Client: The target is a phage protein from Peptostreptococcus, possibly just one domain of it.

Target sequence: MAKKNVEKKENEAVQERVEELYDKQDFIDNAKELGYERYIVVGALFDCDKDRLSKKELDNLVNKFLRK

Starting nanobody: QVQLVESGGGSVQAGGSLRLSCAASGNVESLYAMGWFRQGPGKEREGVASILTINGSAYYTDSVKGRFTISQDNAKNTIYLQMNSLKPEDTAMYFCAGAGPDMYSFFEPSDYDYWGRGTQVTVSS

Here is the predicted structure of the unmutated complex.
């Protein structure tokens, strides 16, 4: 009982601490699944210094790119 | 189809300037990016500068940053490459290229669908 509950809480804590991060190439490769033309994703990420981003961070960069 | 015609090449002394033009005609609505590539003797074709049609964002390879400027005139479907502080290593055939929206990189030749015939730039030391 207690061992099983501890393992479940640890797994939930690990899942809650992990924000999904993807590298730039993953976003470029999957641009269509994200609802973007690929060249927009390439442009939005070109000067980004981070190697890995969340989807939320990508969406913000794309919005900034499209407002130029 | 899209046709790309470069002009403005020539010979110049090191430290000099040249301005290249590339006029696009035909189905220009299929162009989402345009750019300049170059190929020196015995070398592979390499990217120089690219520009996106939707917002004019410009991108440069490190070797030309601060010296070259790409720009566009959407009313004339034309891009330009202003080349300043030219060096002998800038000697190459310069090609205008155009691409659709499904490109993975701004400087990879295989991502560009349309190509001009090129214009020669020669920089003497």
């Amino acid at each position: 009982m207690a061992k099983k509950n501890v393992e479940k809480k640890e797994n939930e804590a690990v899942q809650e601490r992990v924000e999904e991060l993807y590298d730039k190439q993953d976003f470029i490769d999957n641009a269509k699944e994200l609802g973007y033309e690929r060249y927009i994703v390439v442009g939005a990420l070109f000067d980004c210094d981070k190697d890995r981003l969340s989807k939320k961070e990508l969406d913000n960069l794309v919005n900034k790119f499209l407002r130029k | 189809q899209v046709q790309l015609v470069e002009s403005g090449g020539g010979s110049v002394q090191a430290g000099g300037s040249l301005r290249l033009s590339c006029a696009a005609s035909g189905n220009v609505e299929s162009l989402y990016a345009m750019g300049w590539f170059r190929q020196g003797p015995g070398k592979e074709r390499e990217g120089v500068a690219s520009i996106l049609t939707i917002n004019g964002s410009a991108y440069y390879t490190d070797s030309v940053k601060g010296r070259f400027t790409i720009s566009q005139d959407n009313a004339k479907n034309t891009i330009y490459l202003q080349m300043n502080s030219l060096k002998p290593e800038d000697t190459a055939m310069y090609f205008c290229a155009g691409a659709g929206p499904d490109m993975y990189s701004f400087f990879e030749p295989s991502d560009y669908d349309y190509w001009g015939r090129g214009t020669q730039v020669t920089v003497s030391s």

Consultant: All structures and binding outcomes here are computed, and none has been measured.

Client: Say we put Met103Ile into the binder's CDR3, numbering sequentially along each chain. Gain, loss or no real change?

Consultant: A predicted gain, so this becomes the baseline. Both side chains pack on the target's Tyr39, while the binder's Pro101 loses contact with target Glu37. The contacts don't explain the gain, though branched isoleucine may benefit from being less flexible.

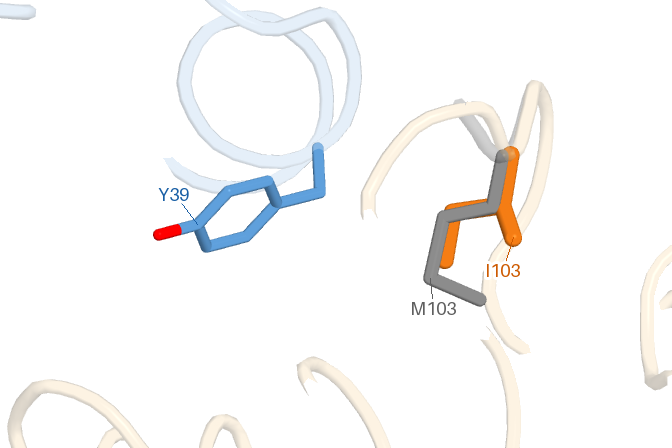
Met103Ile beside target Tyr39, with the old side chain gray, the new one orange and target residues blue. Only one of the repeated predictions is pictured each time, with dashes for its possible hydrogen bonds; the text counts only contacts that most of the models share.

Client: Give me a call on Pro101Tyr in CDR3: keep, cut or indifferent?

Consultant: Cut; predicted binding is far worse. Proline packs on the target's Tyr39, and the two share a backbone hydrogen bond. With tyrosine, no reliable bound arrangement emerges. Proline's ring may hold the loop in shape for that bond.

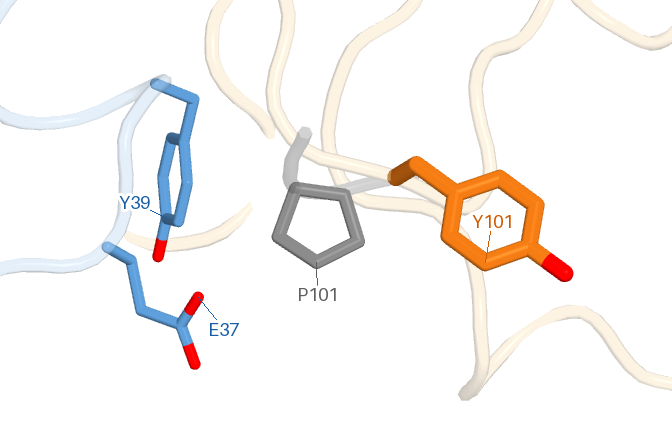
Pro101Tyr overlaid on the baseline's pose, near target Glu37 and Tyr39.

Client: Is the version with Ile103Phe and Tyr104Gly a better binder than the baseline?

Consultant: No, it's predicted to be far poorer. Phe103 adds target Val42 to its Tyr39 contact. But Tyr104 packs on the target's Ile28 and Arg38 and hydrogen-bonds to that arginine, whereas glycine only grazes them. The binder's Asp102 also trades its salt bridge to Arg38 for a backbone hydrogen bond, and its Leu52 leaves Tyr39. Losing the tyrosine is a plausible cause, but neither change is isolated.

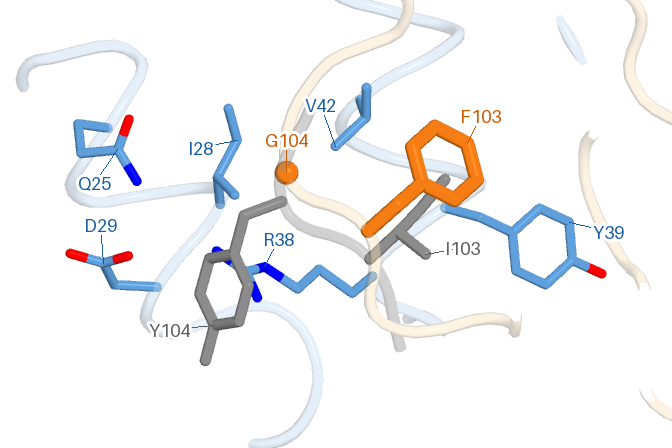
Ile103Phe and Tyr104Gly among target Ile28, Arg38, Tyr39 and Val42.

Client: Suppose we make Phe106Tyr in CDR3. Gain, loss or neither?

Consultant: A large predicted loss. Phenylalanine lies against the target's Val42, Gly43 and Phe46, a nonpolar helical patch, and the tyrosine variant has no dependable pose. The added hydroxyl may lack room or a hydrogen-bond partner there.

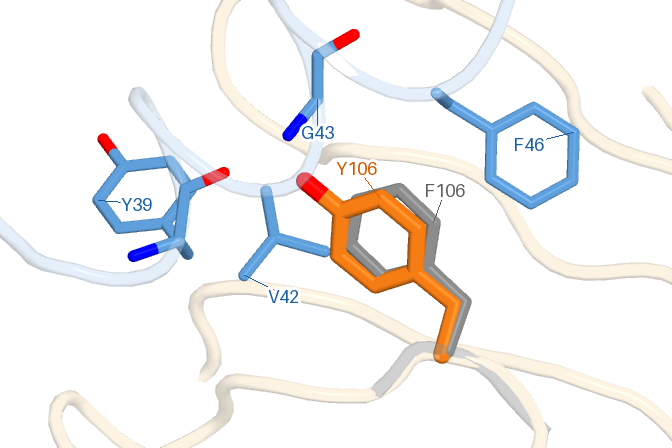
Phe106Tyr overlaid on the baseline's pose, by target Val42, Gly43 and Phe46.

Client: Your call on Asp102Ser, also in CDR3?

Consultant: Cut; modelled binding worsens. Aspartate forms a salt bridge with the target's Arg38, while serine manages only a backbone hydrogen bond to it. That suggests the negative charge is worth having opposite this arginine.

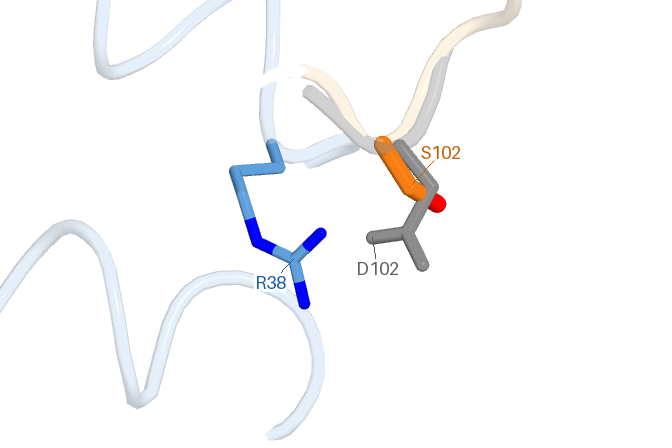
Asp102Ser beside target Arg38.

Client: Does Pro101Asp make a better binder?

Consultant: No, a far poorer one in the prediction. Proline's packing and backbone bond with target Tyr39 give way to an uncertain placement. Aspartate lacks the constraining ring and would bring negative charge near the target's Glu37.

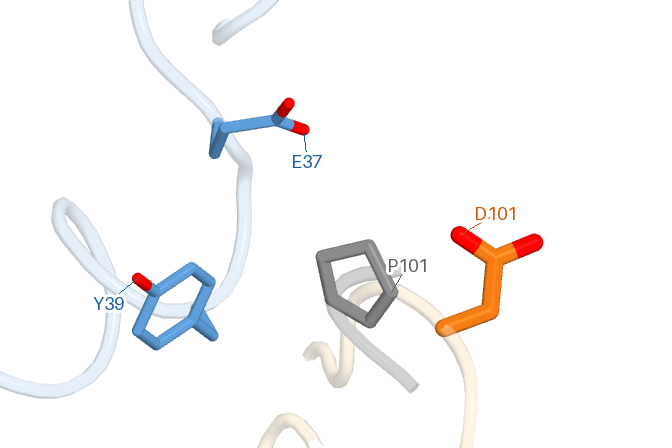
Pro101Asp overlaid on the baseline's pose, near target Glu37 and Tyr39.

Client: Say we use Pro101Gly. Gain, loss or no real change?

Consultant: A large computed loss, with no trustworthy pose. Glycine adds neither bulk nor charge, so those can't be the whole explanation at this position. The likelier common thread is losing proline's rigidity and its fit against target Tyr39.

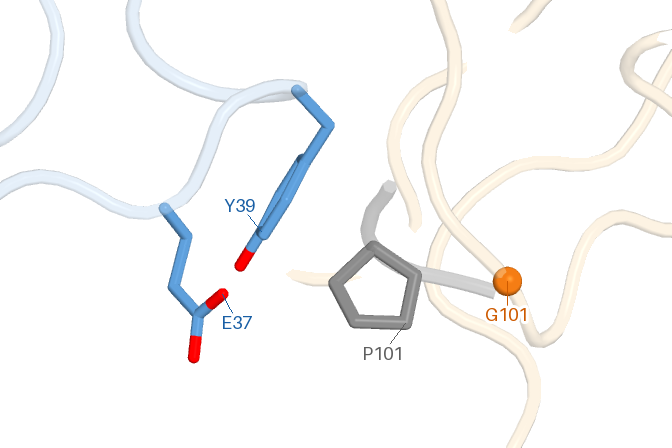
Pro101Gly overlaid on the baseline's pose, with target Glu37 and Tyr39.

Client: Keep, cut or indifferent on Tyr59Arg in CDR2?

Consultant: Cut; predicted binding falls sharply. In this baseline, tyrosine packs on the target's Gly43 and Phe46 and hydrogen-bonds to the Gly43 backbone. The arginine variant finds no convincing pose. A flexible, charged chain is probably a poor substitute for a ring on that surface.

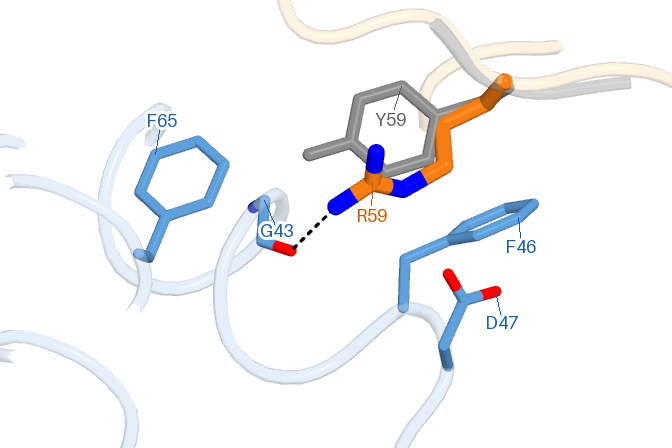
Tyr59Arg near target Gly43, Phe46, Asp47 and Phe65.

Client: Is the Tyr104Trp version better than the baseline?

Consultant: No, it's expected to bind far worse, and its placement is unresolved. Tyrosine fits against target Ile28 and Arg38 and hydrogen-bonds to the latter. Tryptophan is aromatic too, but its larger ring system and lack of a hydroxyl may spoil that fit.

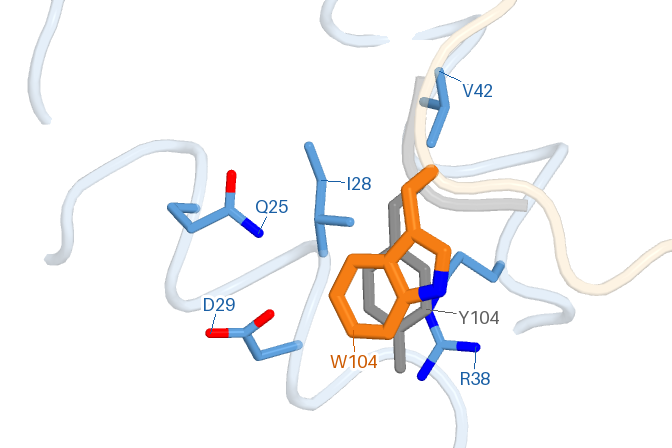
Tyr104Trp among target Gln25, Ile28, Asp29, Arg38 and Val42.

Client: Suppose we combine Tyr59Ala and Pro101Asp. Gain, loss or neither?

Consultant: A large predicted loss, without a credible pose. The pair removes the ring on target Gly43 and Phe46 and the proline on Tyr39. Pro101Asp is already very damaging alone, so this says little about the alanine.

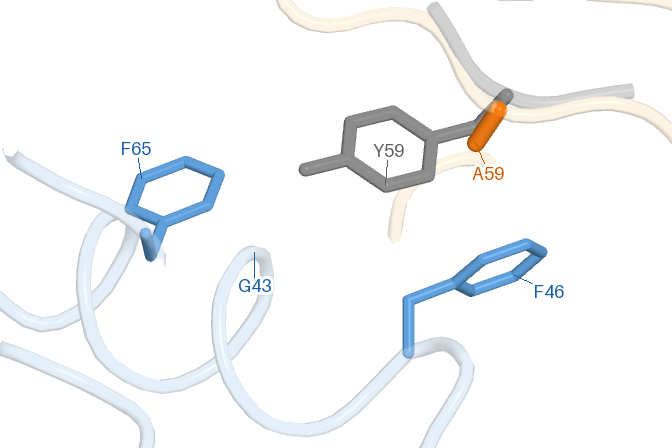
Tyr59Ala near target Gly43, Phe46 and Phe65.

Client: Give me a call on Tyr32Lys in CDR1.

Consultant: Keep; predicted binding improves, and Lys32 joins Ile103 in the baseline. Lysine packs on the target's Tyr39 as tyrosine did, presumably through its hydrocarbon stem, and the binder's Ser57 now touches target Phe65. No salt bridge appears, so the contacts give little reason to credit the charge.

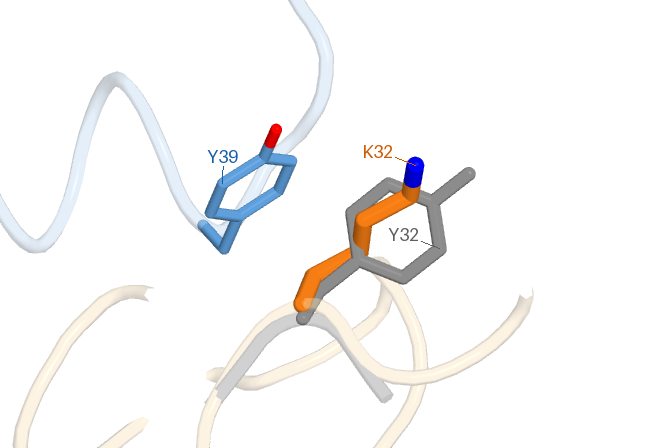
Tyr32Lys beside target Tyr39.

Client: Do Leu52Glu and Tyr59Leu, both in CDR2, make a better binder?

Consultant: No, the prediction is far poorer, with no settled pose. Leu52 packs on target Tyr39 and Phe65, an awkward setting for a charged carboxylate. At 59, leucine gives up the ring and hydroxyl that meet target Gly43 and Phe46. Either change could be responsible.

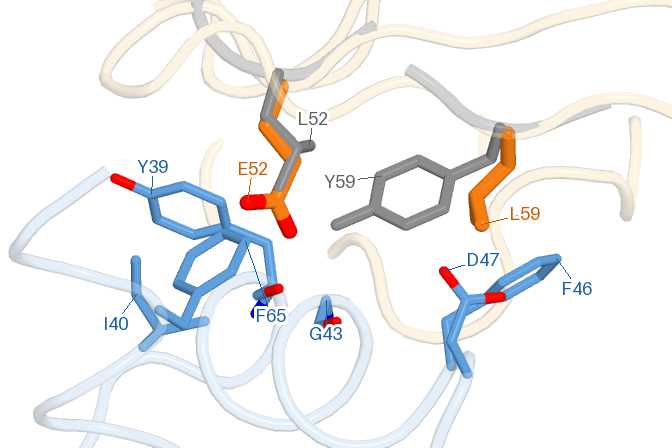
Leu52Glu and Tyr59Leu overlaid on the baseline's pose, near target Tyr39, Gly43, Phe46 and Phe65.

Client: Say we try Pro101Phe. Gain, loss or no real change?

Consultant: A large modelled loss. In this baseline, proline packs on target Glu37 as well as Tyr39 and keeps its backbone bond. Phenylalanine yields no reliable pose, so a nonpolar side chain apparently can't replace proline's particular shape.

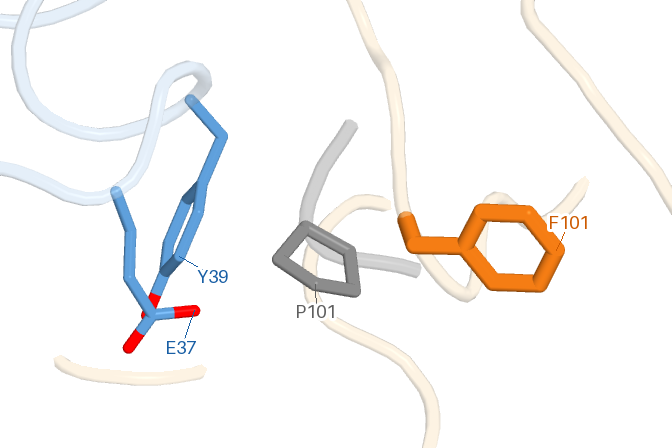
Pro101Phe near target Glu37 and Tyr39.

Client: What's your call on Ser57Leu in CDR2 with Tyr104Asp?

Consultant: Cut; computed binding is far worse. Leu57 packs on target Phe65, as serine does. Asp104 still touches target Ile28 and forms a salt bridge with Arg38, but it sits near the target's like-charged Asp29. Meanwhile the binder's Asp102 loses its own bridge to Arg38, and its Asn55 stops packing on Phe65. The new bridge seems merely to replace the old one, though the changes can't be judged separately.

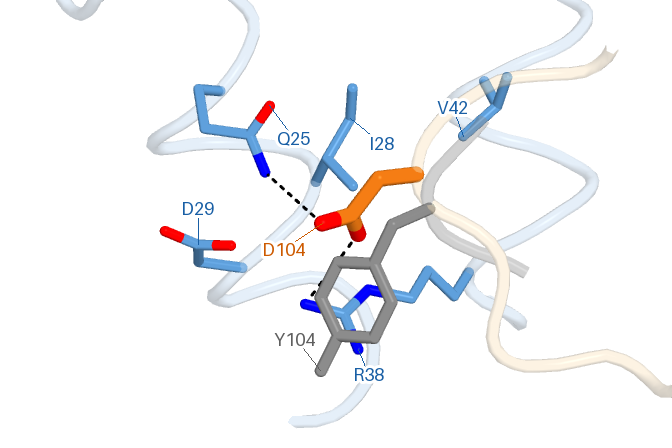
Tyr104Asp among target Ile28, Asp29 and Arg38.

Client: Is the version with Leu52Thr and Ser57Arg a better binder?

Consultant: Yes, it's predicted to be better, and both changes enter the baseline. Arg57 keeps serine's packing on target Phe65 and adds hydrogen bonds to the backbones of Lys64 and Phe65. Thr52 keeps leucine's contact with Phe65 but gives up target Tyr39, which the binder's Ile54 now touches. The binder's Tyr59 comes off Gly43. Arginine suits the exposed carbonyls at a helix end, which may explain the gain, but neither change is tested alone.

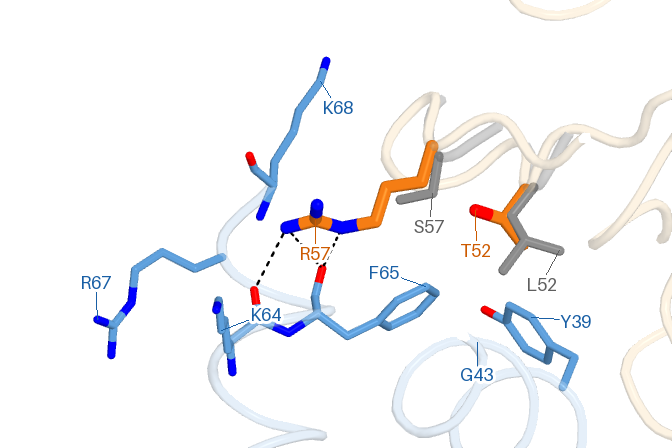
Leu52Thr and Ser57Arg near target Tyr39, Lys64 and Phe65.

Client: Suppose we add Tyr59Trp. Gain, loss or neither?

Consultant: A predicted loss. Tyrosine now packs only on target Phe46, while tryptophan also reaches Gly43 and Phe65, and the binder's Thr52 touches Tyr39. However, its Arg57 loses both hydrogen bonds to the target backbone. The bigger ring may gain packing at its neighbor's expense.

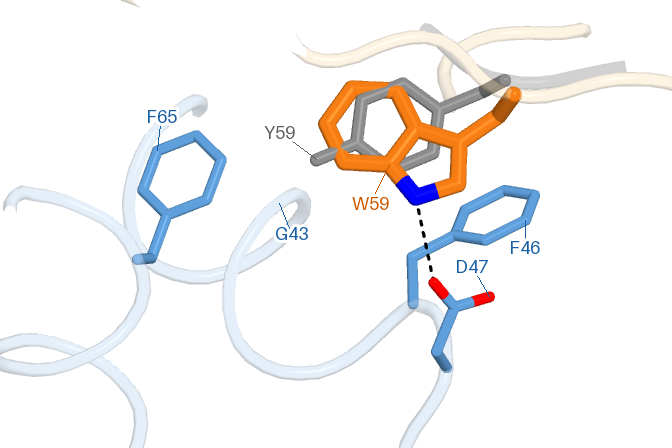
Tyr59Trp among target Gly43, Phe46 and Phe65.

Client: Keep, cut or indifferent on Asn55Trp in CDR2?

Consultant: Cut; expected binding drops steeply. Asparagine packs on target Phe65 and hydrogen-bonds to its backbone, whereas tryptophan leaves the pose uncertain. This spot near the target's C-terminus seems to suit a compact polar group.

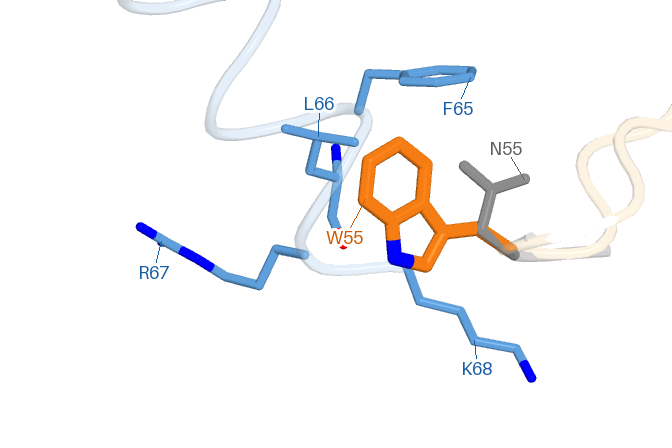
Asn55Trp overlaid on the baseline's pose, by target Phe65, Leu66, Arg67 and Lys68.

Client: Does Ile103Val beat the baseline?

Consultant: No, they're predicted to be on par, so isoleucine stays. The shorter valine only brushes target Tyr39, where isoleucine packs. The binder's Asp102 gains a salt bridge with the target's own Lys32, which may offset that.

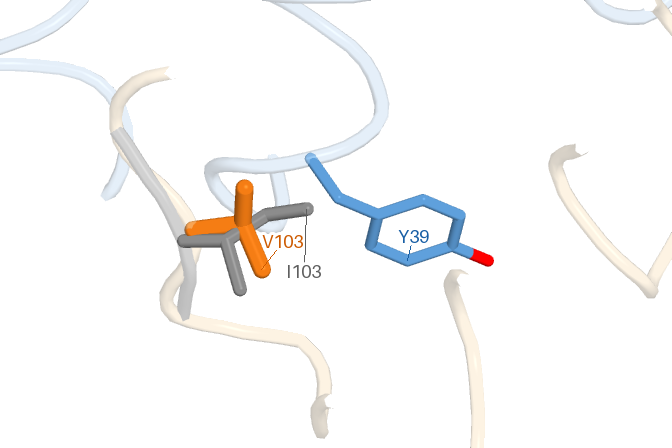
Ile103Val beside target Tyr39.

Client: Say we make Tyr59Phe. Gain, loss or no real change?

Consultant: No real predicted change, so tyrosine stays. Phenylalanine keeps target Phe46 and adds Gly43 and Phe65. Elsewhere in the binder, Thr52 gains packing on target Tyr39, Ile103 loses it, and Asn55 no longer packs on Phe65. In this baseline the ring appears to matter more than the hydroxyl.

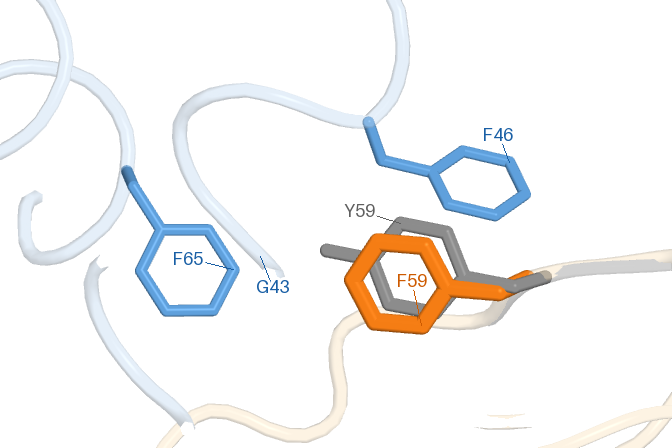
Tyr59Phe among target Gly43, Phe46 and Phe65.

Client: Which design is best overall?

Consultant: The one carrying Tyr32Lys, Leu52Thr, Ser57Arg and Met103Ile. Its predicted binding is far better than the starting nanobody's, and its interface is modelled with confidence.

Its sequence: QVQLVESGGGSVQAGGSLRLSCAASGNVESLKAMGWFRQGPGKEREGVASITTINGRAYYTDSVKGRFTISQDNAKNTIYLQMNSLKPEDTAMYFCAGAGPDIYSFFEPSDYDYWGRGTQVTVSS

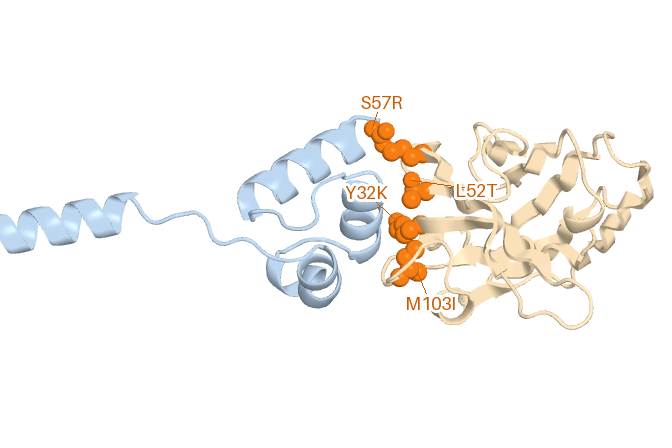
The final complex, with the target pale blue, the binder pale orange and side chains that differ from the start as orange spheres.

Client: So what does this target want from a binder?

Consultant: The predictions favor a CDR3 fitted closely to the target's Arg38 and Tyr39. That means proline at binder position 101 for packing and the backbone bond, aspartate at 102 for the salt bridge, and tyrosine at 104 against Ile28 and Arg38. A branched nonpolar residue suits 103, and the binder's Lys32 and Ile54 complete the packing around Tyr39.

On the target's Val42, Gly43 and Phe46 patch, they favor six-membered aromatic rings: phenylalanine at binder position 106, with Phe107 also on Phe46, and tyrosine or phenylalanine at 59. Around target Lys64 and Phe65, they favor side chains that hydrogen-bond to the backbone, namely the binder's Asn55 and Arg57, the latter accompanied by Thr52.

They argue against replacing the binder's Pro101, removing the charge at 102, adding a hydroxyl at 106, putting arginine at 59, or using tryptophan at 55, 59 or 104. Extra contacts aren't enough when they displace an existing hydrogen bond or salt bridge.